The target was amidophosphoribosyltransferase from Pseudomonadota.

Target sequence: MLIGRQIRAITYHDPCPITQAASRHHSLFQHEGLARQMLISLKYNHALWTVPILGDMLVEAMRVTGDDQALVMPIPMHWRRRAQQGYNPPGLLARWVARSLRVPMRARTLVRLQHKPPQQSLSREERLSNMVGCFALRGRLPRKVTVIDDVYTTGATLREAVATLNRDNIEVSAWVITQTDVSTVPST

Starting binder sequence: MKKYSRKELIERMREAMEEYSDQRKEVREFFLKAVRAHKSGNKEEAEKALDRIEKLFKELLSEFF

Every structure and every effect on binding described here came from computation, with no experimental measurement behind it.

The first step, I10F, left predicted binding about the same. Neither Ile10, in the binder's first helix, nor the larger phenylalanine kept a consistent contact with the target, so the extra hydrophobic surface apparently went unused. The starting design remained the baseline.

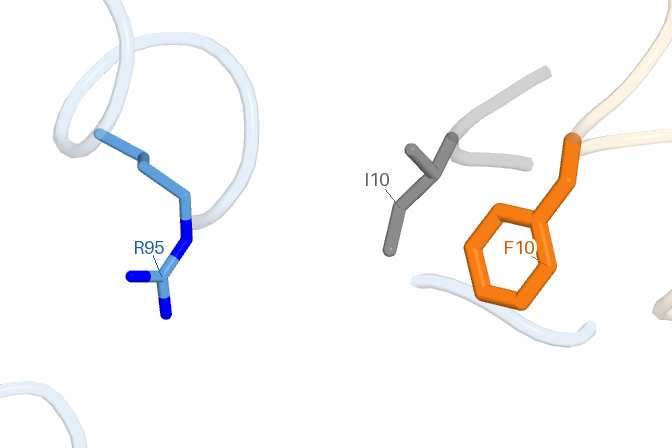
I10F near target Arg95, with the old side chain in gray, the new one in orange and target residues in blue. The close-ups each come from a single predicted structure, whose polar contacts are dashed; a bond that most other predictions lack is treated as absent in the text.

R24G + L50M scored far below the baseline. In the first helix, binder Arg24 had rested against the target's Pro52, Ile53 and Trp96 and formed a salt bridge with its Asp56. In the second, Leu50 had lain against target Arg5 and Ile7. The variant could not be placed on the target with confidence, and this step alone could not separate the two substitutions.

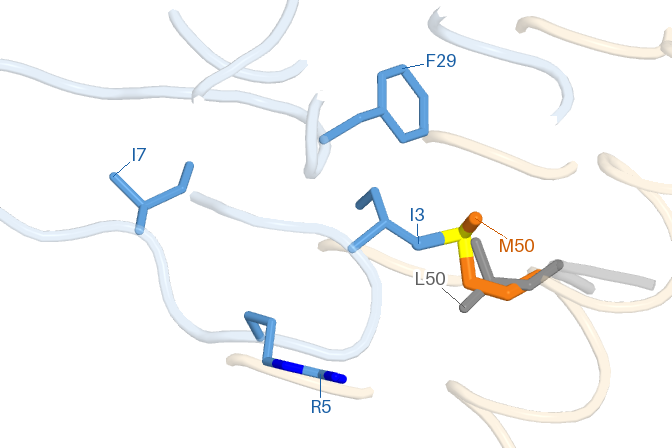
L50M with target Ile3, Arg5, Ile7 and Phe29.

R24G by itself was also far inferior by the score, again with no reliable bound model. It was thus sufficient for a large loss, which left the effect of L50M unknown. Arginine offers an aliphatic stem for packing and a charged tip for pairing with aspartate. Glycine supplies neither, and may also have loosened the helix.

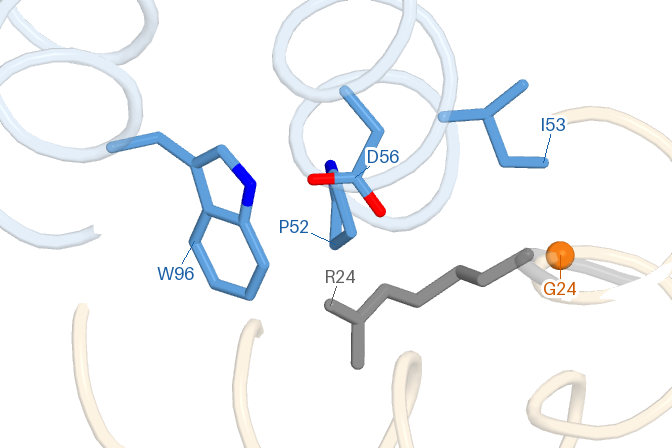
R24G with target Pro52, Ile53, Asp56 and Trp96.

V35E was predicted to diminish binding sharply. Binder Val35, late in the first helix, had sat against the target's Ile7 and Val64. The variant's placement was uncertain, but a carboxylate would probably pay heavily for shedding water between those nonpolar side chains.

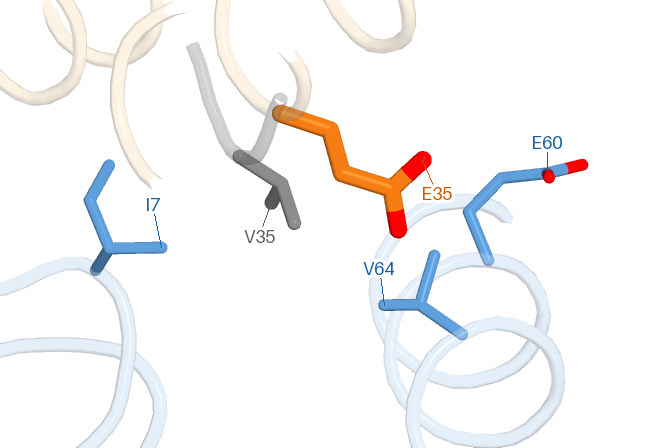
V35E, laid onto the earlier design's pose, with target Ile7, Glu60 and Val64.

With R36L, one position along, predicted binding was stronger. Binder Arg36 had made no lasting contact, whereas leucine settled against target Val64. The added hydrophobic contact seemed to outweigh the loss of a salt bridge between binder Arg28 and target Glu60. This design became the baseline.

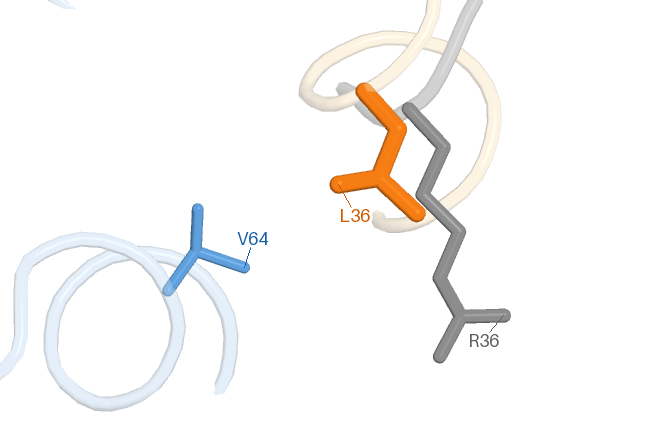
R36L with target Val64.

R24S scored far below the new baseline. Binder Arg24 had still been lying against target Pro52 and Trp96 and pairing with Asp56, while serine only grazed the target's Ile53 and Asp56. A short polar side chain apparently could replace neither the reach nor the charge.

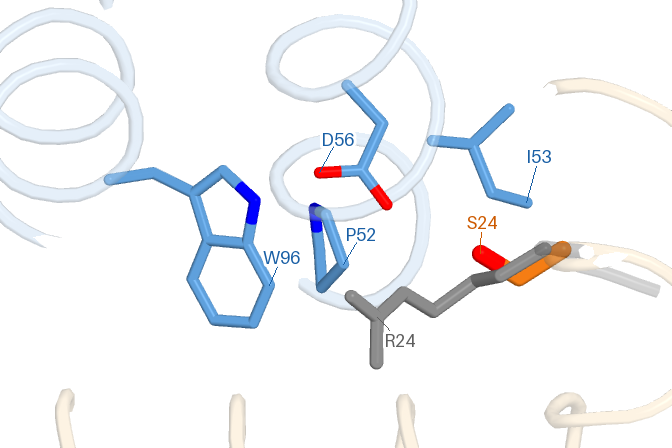
R24S with target Pro52, Ile53, Asp56 and Trp96.

For F31N + I53V, predicted binding was much weaker, and no trustworthy complex emerged. Binder Phe31, in the first helix, had nestled against target Leu28, Phe29 and Met57, a hydrophobic patch poorly suited to a small amide. The binder's own Ile53, in the second helix, had only brushed target Ile3. Losing the ring was a plausible cause, but neither substitution was tested alone.

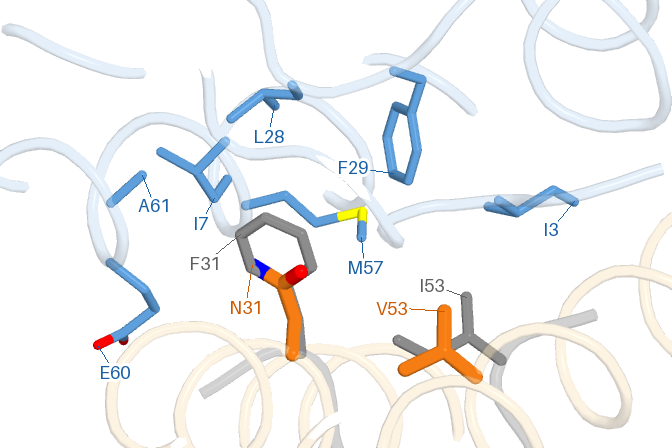
F31N + I53V with target Ile3, Ile7, Leu28, Phe29, Met57, Glu60 and Ala61.

Y20F was inferior by the score. Binder Tyr20, in the first helix, had leaned on target Trp49, and phenylalanine did not hold that contact. Binder Tyr4, Leu50 and Phe64 also lost contact with target Leu48, Arg5 and Ala47, respectively. The hydroxyl may have helped orient the ring, although no hydrogen bond to the target accounted for this.

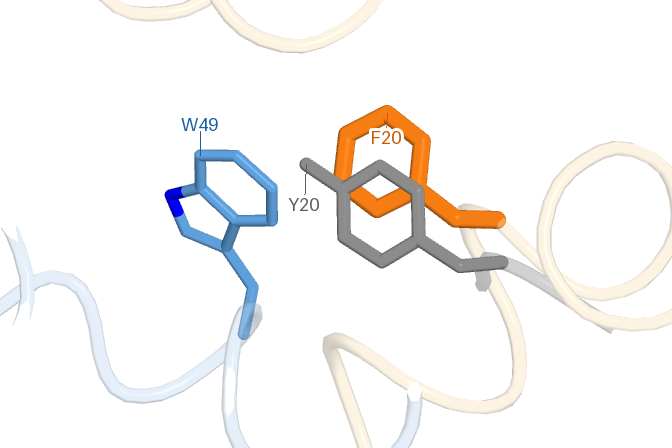
Y20F with target Trp49.

R24G, now made on the baseline carrying Leu36, again scored far lower and gave no dependable placement. The leucine's contact with target Val64 evidently could not make up for removing the arginine from Pro52, Trp96 and Asp56.

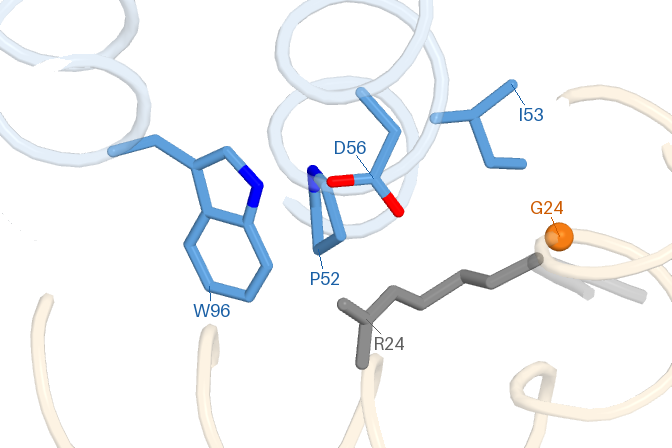
R24G in the Leu36 background, with target Pro52, Ile53, Asp56 and Trp96.

I53A was predicted to diminish binding greatly, and the binding mode became uncertain. The marginal contact between binder Ile53 and target Ile3 did not explain so large an effect. The isoleucine may have braced the binder's helices against each other, which would also make I53V a possible contributor to the earlier double substitution's loss.

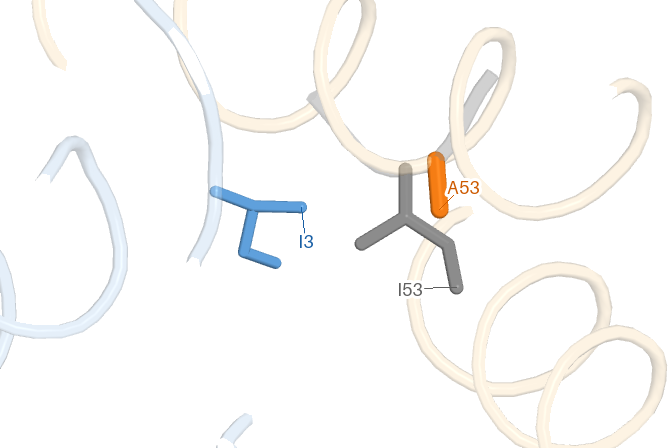
I53A, laid onto the earlier design's pose, with target Ile3.

L32R + F65Y was superior by the score. In the binder's first helix, Leu32 had only skimmed target Glu60 and Val64; arginine lay against both and formed a salt bridge with Glu60. At the binder's C-terminus, Phe65 had rested on target Ser41 and Asn45; tyrosine stayed against Asn45 and hydrogen-bonded to both. Binder Tyr4 lost contact with target His46. Each substitution gave polar target groups a suitable partner, but their shares of the gain were not resolved. Both were carried into the baseline.

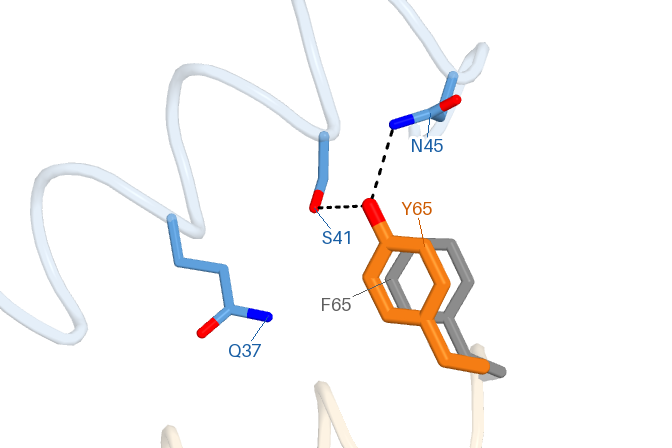
F65Y with target Gln37, Ser41 and Asn45.

L60A scored far below that baseline. Binder Leu60, in the second helix, had spanned the target's Trp49 and Ile53, whereas alanine reached only Trp49. Contacts shifted elsewhere: binder Phe57 picked up target Ile53, and binder Leu9 lost target Leu92, among other changes. The shorter side chain probably left a hydrophobic gap that this rearrangement could not fill.

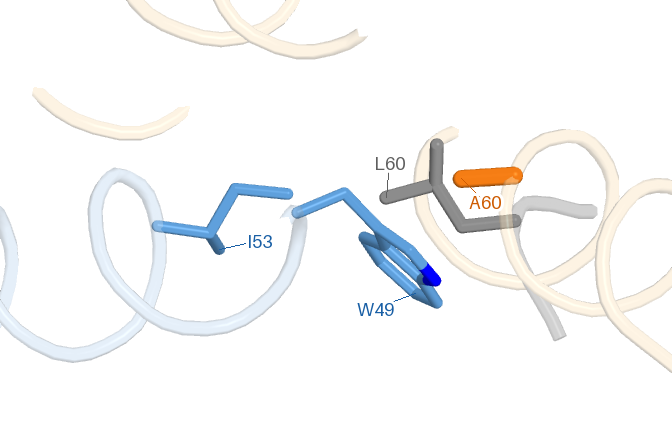
L60A with target Trp49 and Ile53.

K58E made no appreciable difference to predicted binding. Binder Lys58, in the second helix, had lain against target Leu34, which glutamate scarcely reached. Binder Tyr4 regained target His46, while binder Glu47 lost its salt bridge with target Arg5. Tolerance of the charge reversal suggested a peripheral position, and the baseline kept its lysine.

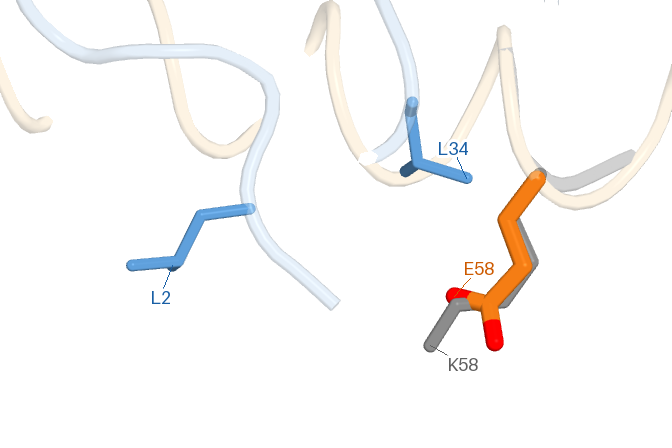
K58E with target Leu2 and Leu34.

M13A was predicted to diminish binding. From the first helix, binder Met13 had reached target Val51 and Trp96, but alanine made only glancing contact with Pro52. Binder Met17 gained contact with that proline, while Tyr4 came away from target Leu48 and Tyr87. A long, flexible nonpolar side chain appeared to fill this site better than a methyl group.

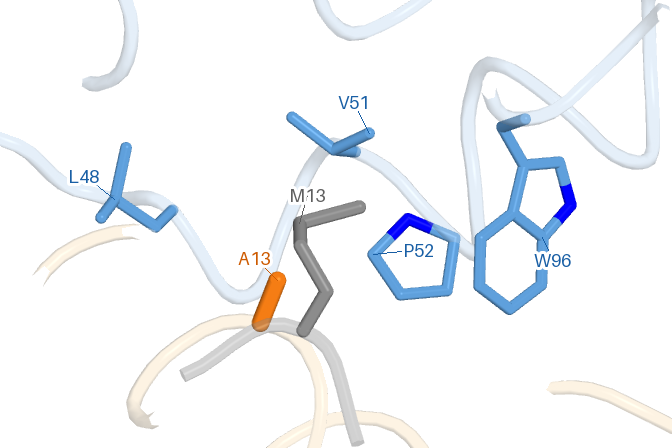
M13A with target Leu48, Val51, Pro52 and Trp96.

L61Y was far inferior by the score. Binder Leu61, late in the second helix, had fitted against target Gln37, Met38 and Trp49. Tyrosine kept those contacts and added hydrogen bonds to Ser41 and the backbone of Gln37 and Met38. However, binder Phe64 lost target Asn45 and Ala47, and Tyr65 lost its hydrogen bond to Asn45. The bulkier ring probably displaced the binder's C-terminus, costing more than its new bonds returned.

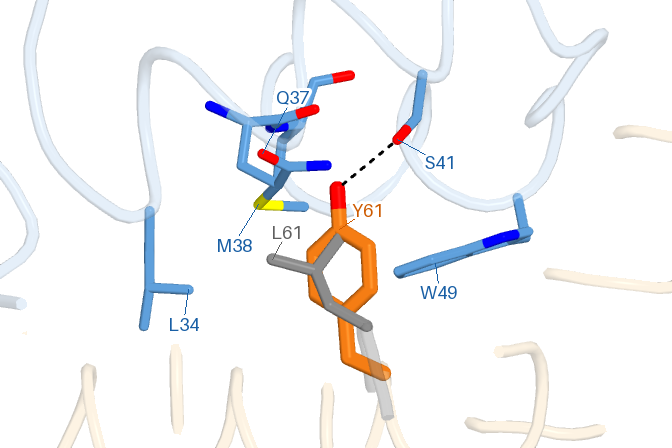
L61Y with target Leu34, Gln37, Met38, Ser41 and Trp49.

Predicted binding was weaker with Y65A. The hydrogen bonds from binder Tyr65 to target Ser41 and Asn45 disappeared, and alanine found no stable contact. Nearby, binder Leu61 lost target Trp49 and Phe64 lost Asn45. The tyrosine seemed to hold this end in place, although removing ring and hydroxyl together did not reveal the value of either alone.

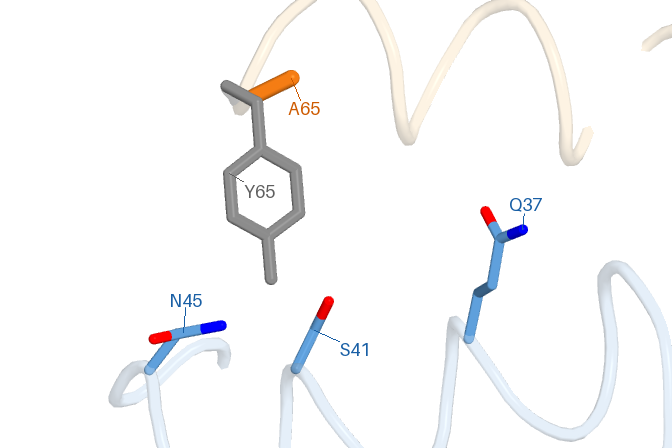
Y65A with target Gln37, Ser41 and Asn45.

K2L + F57L scored below the baseline. In the binder's N-terminal loop, Lys2 had lightly touched target His46, Gln85 and Gly86, and leucine made no persistent contact. In the second helix, Phe57 had reached target Ile3, Leu34, Met38 and Met57, while leucine retained only Met38. Binder Tyr4 and Leu9 lost contacts too. Poorer filling by residue 57 was a likely factor, but an effect of K2L could not be excluded.

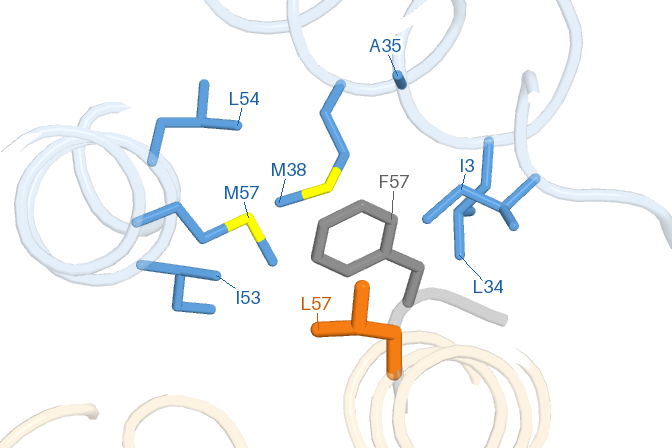
F57L with target Ile3, Leu34, Ala35, Met38, Ile53, Leu54 and Met57.

V35A was predicted to boost binding. Where binder Val35 had met target Ile7 and Val64, alanine kept only Val64. The second helix also changed partners: binder Ile53, Phe57 and Leu61 gained target Met57, Phe29 and Leu34, respectively, while binder Glu54 lost its packing and backbone hydrogen bond with target Leu2, and Phe57 lost target Ile3. A smaller side chain may have let the helices settle differently, without the charge penalty suspected for glutamate. The substitution was kept.

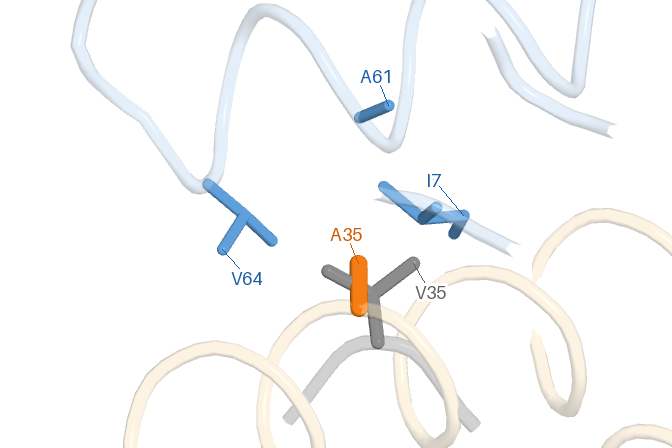
V35A with target Ile7, Ala61 and Val64.

That design, carrying L32R + V35A + R36L + F65Y, was the best of the run. It scored far above the start and had a confidently predicted interface.

Final binder sequence: MKKYSRKELIERMREAMEEYSDQRKEVREFFRKAALAHKSGNKEEAEKALDRIEKLFKELLSEFY

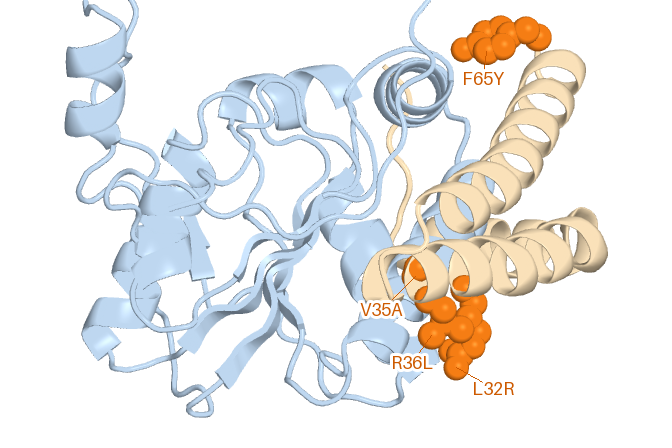
The whole final complex, with the target in pale blue, the binder in pale orange and side chains that differ from the start as orange spheres.

Overall, the predictions favored a well-fitted hydrophobic face with a few matched polar groups. On the binder's first helix, that meant a long nonpolar residue at 13 for target Val51 and Trp96, tyrosine at 20 for Trp49, and arginine at 24 for Asp56 and its nonpolar neighbors. Target Val64 was best served by a small nonpolar residue at 35 and leucine at 36. On the second helix, the predictions favored isoleucine over alanine at 53, leucine at 60 for target Trp49 and Ile53, and leucine at 61 for Gln37 and Met38, followed by a terminal tyrosine for Ser41 and Asn45. Evidence from paired substitutions was less direct, but supported aromatic rings at 31 and 57 against the patch around target Met57, and arginine at 32 for Glu60. Binder positions 10 and 58 tolerated the changes tried. The predictions argued against shortening residues 13, 24, 53, 60 or 65, removing the hydroxyl at 20, placing an acid at 35, or adding bulk at 61, even where it brought new hydrogen bonds.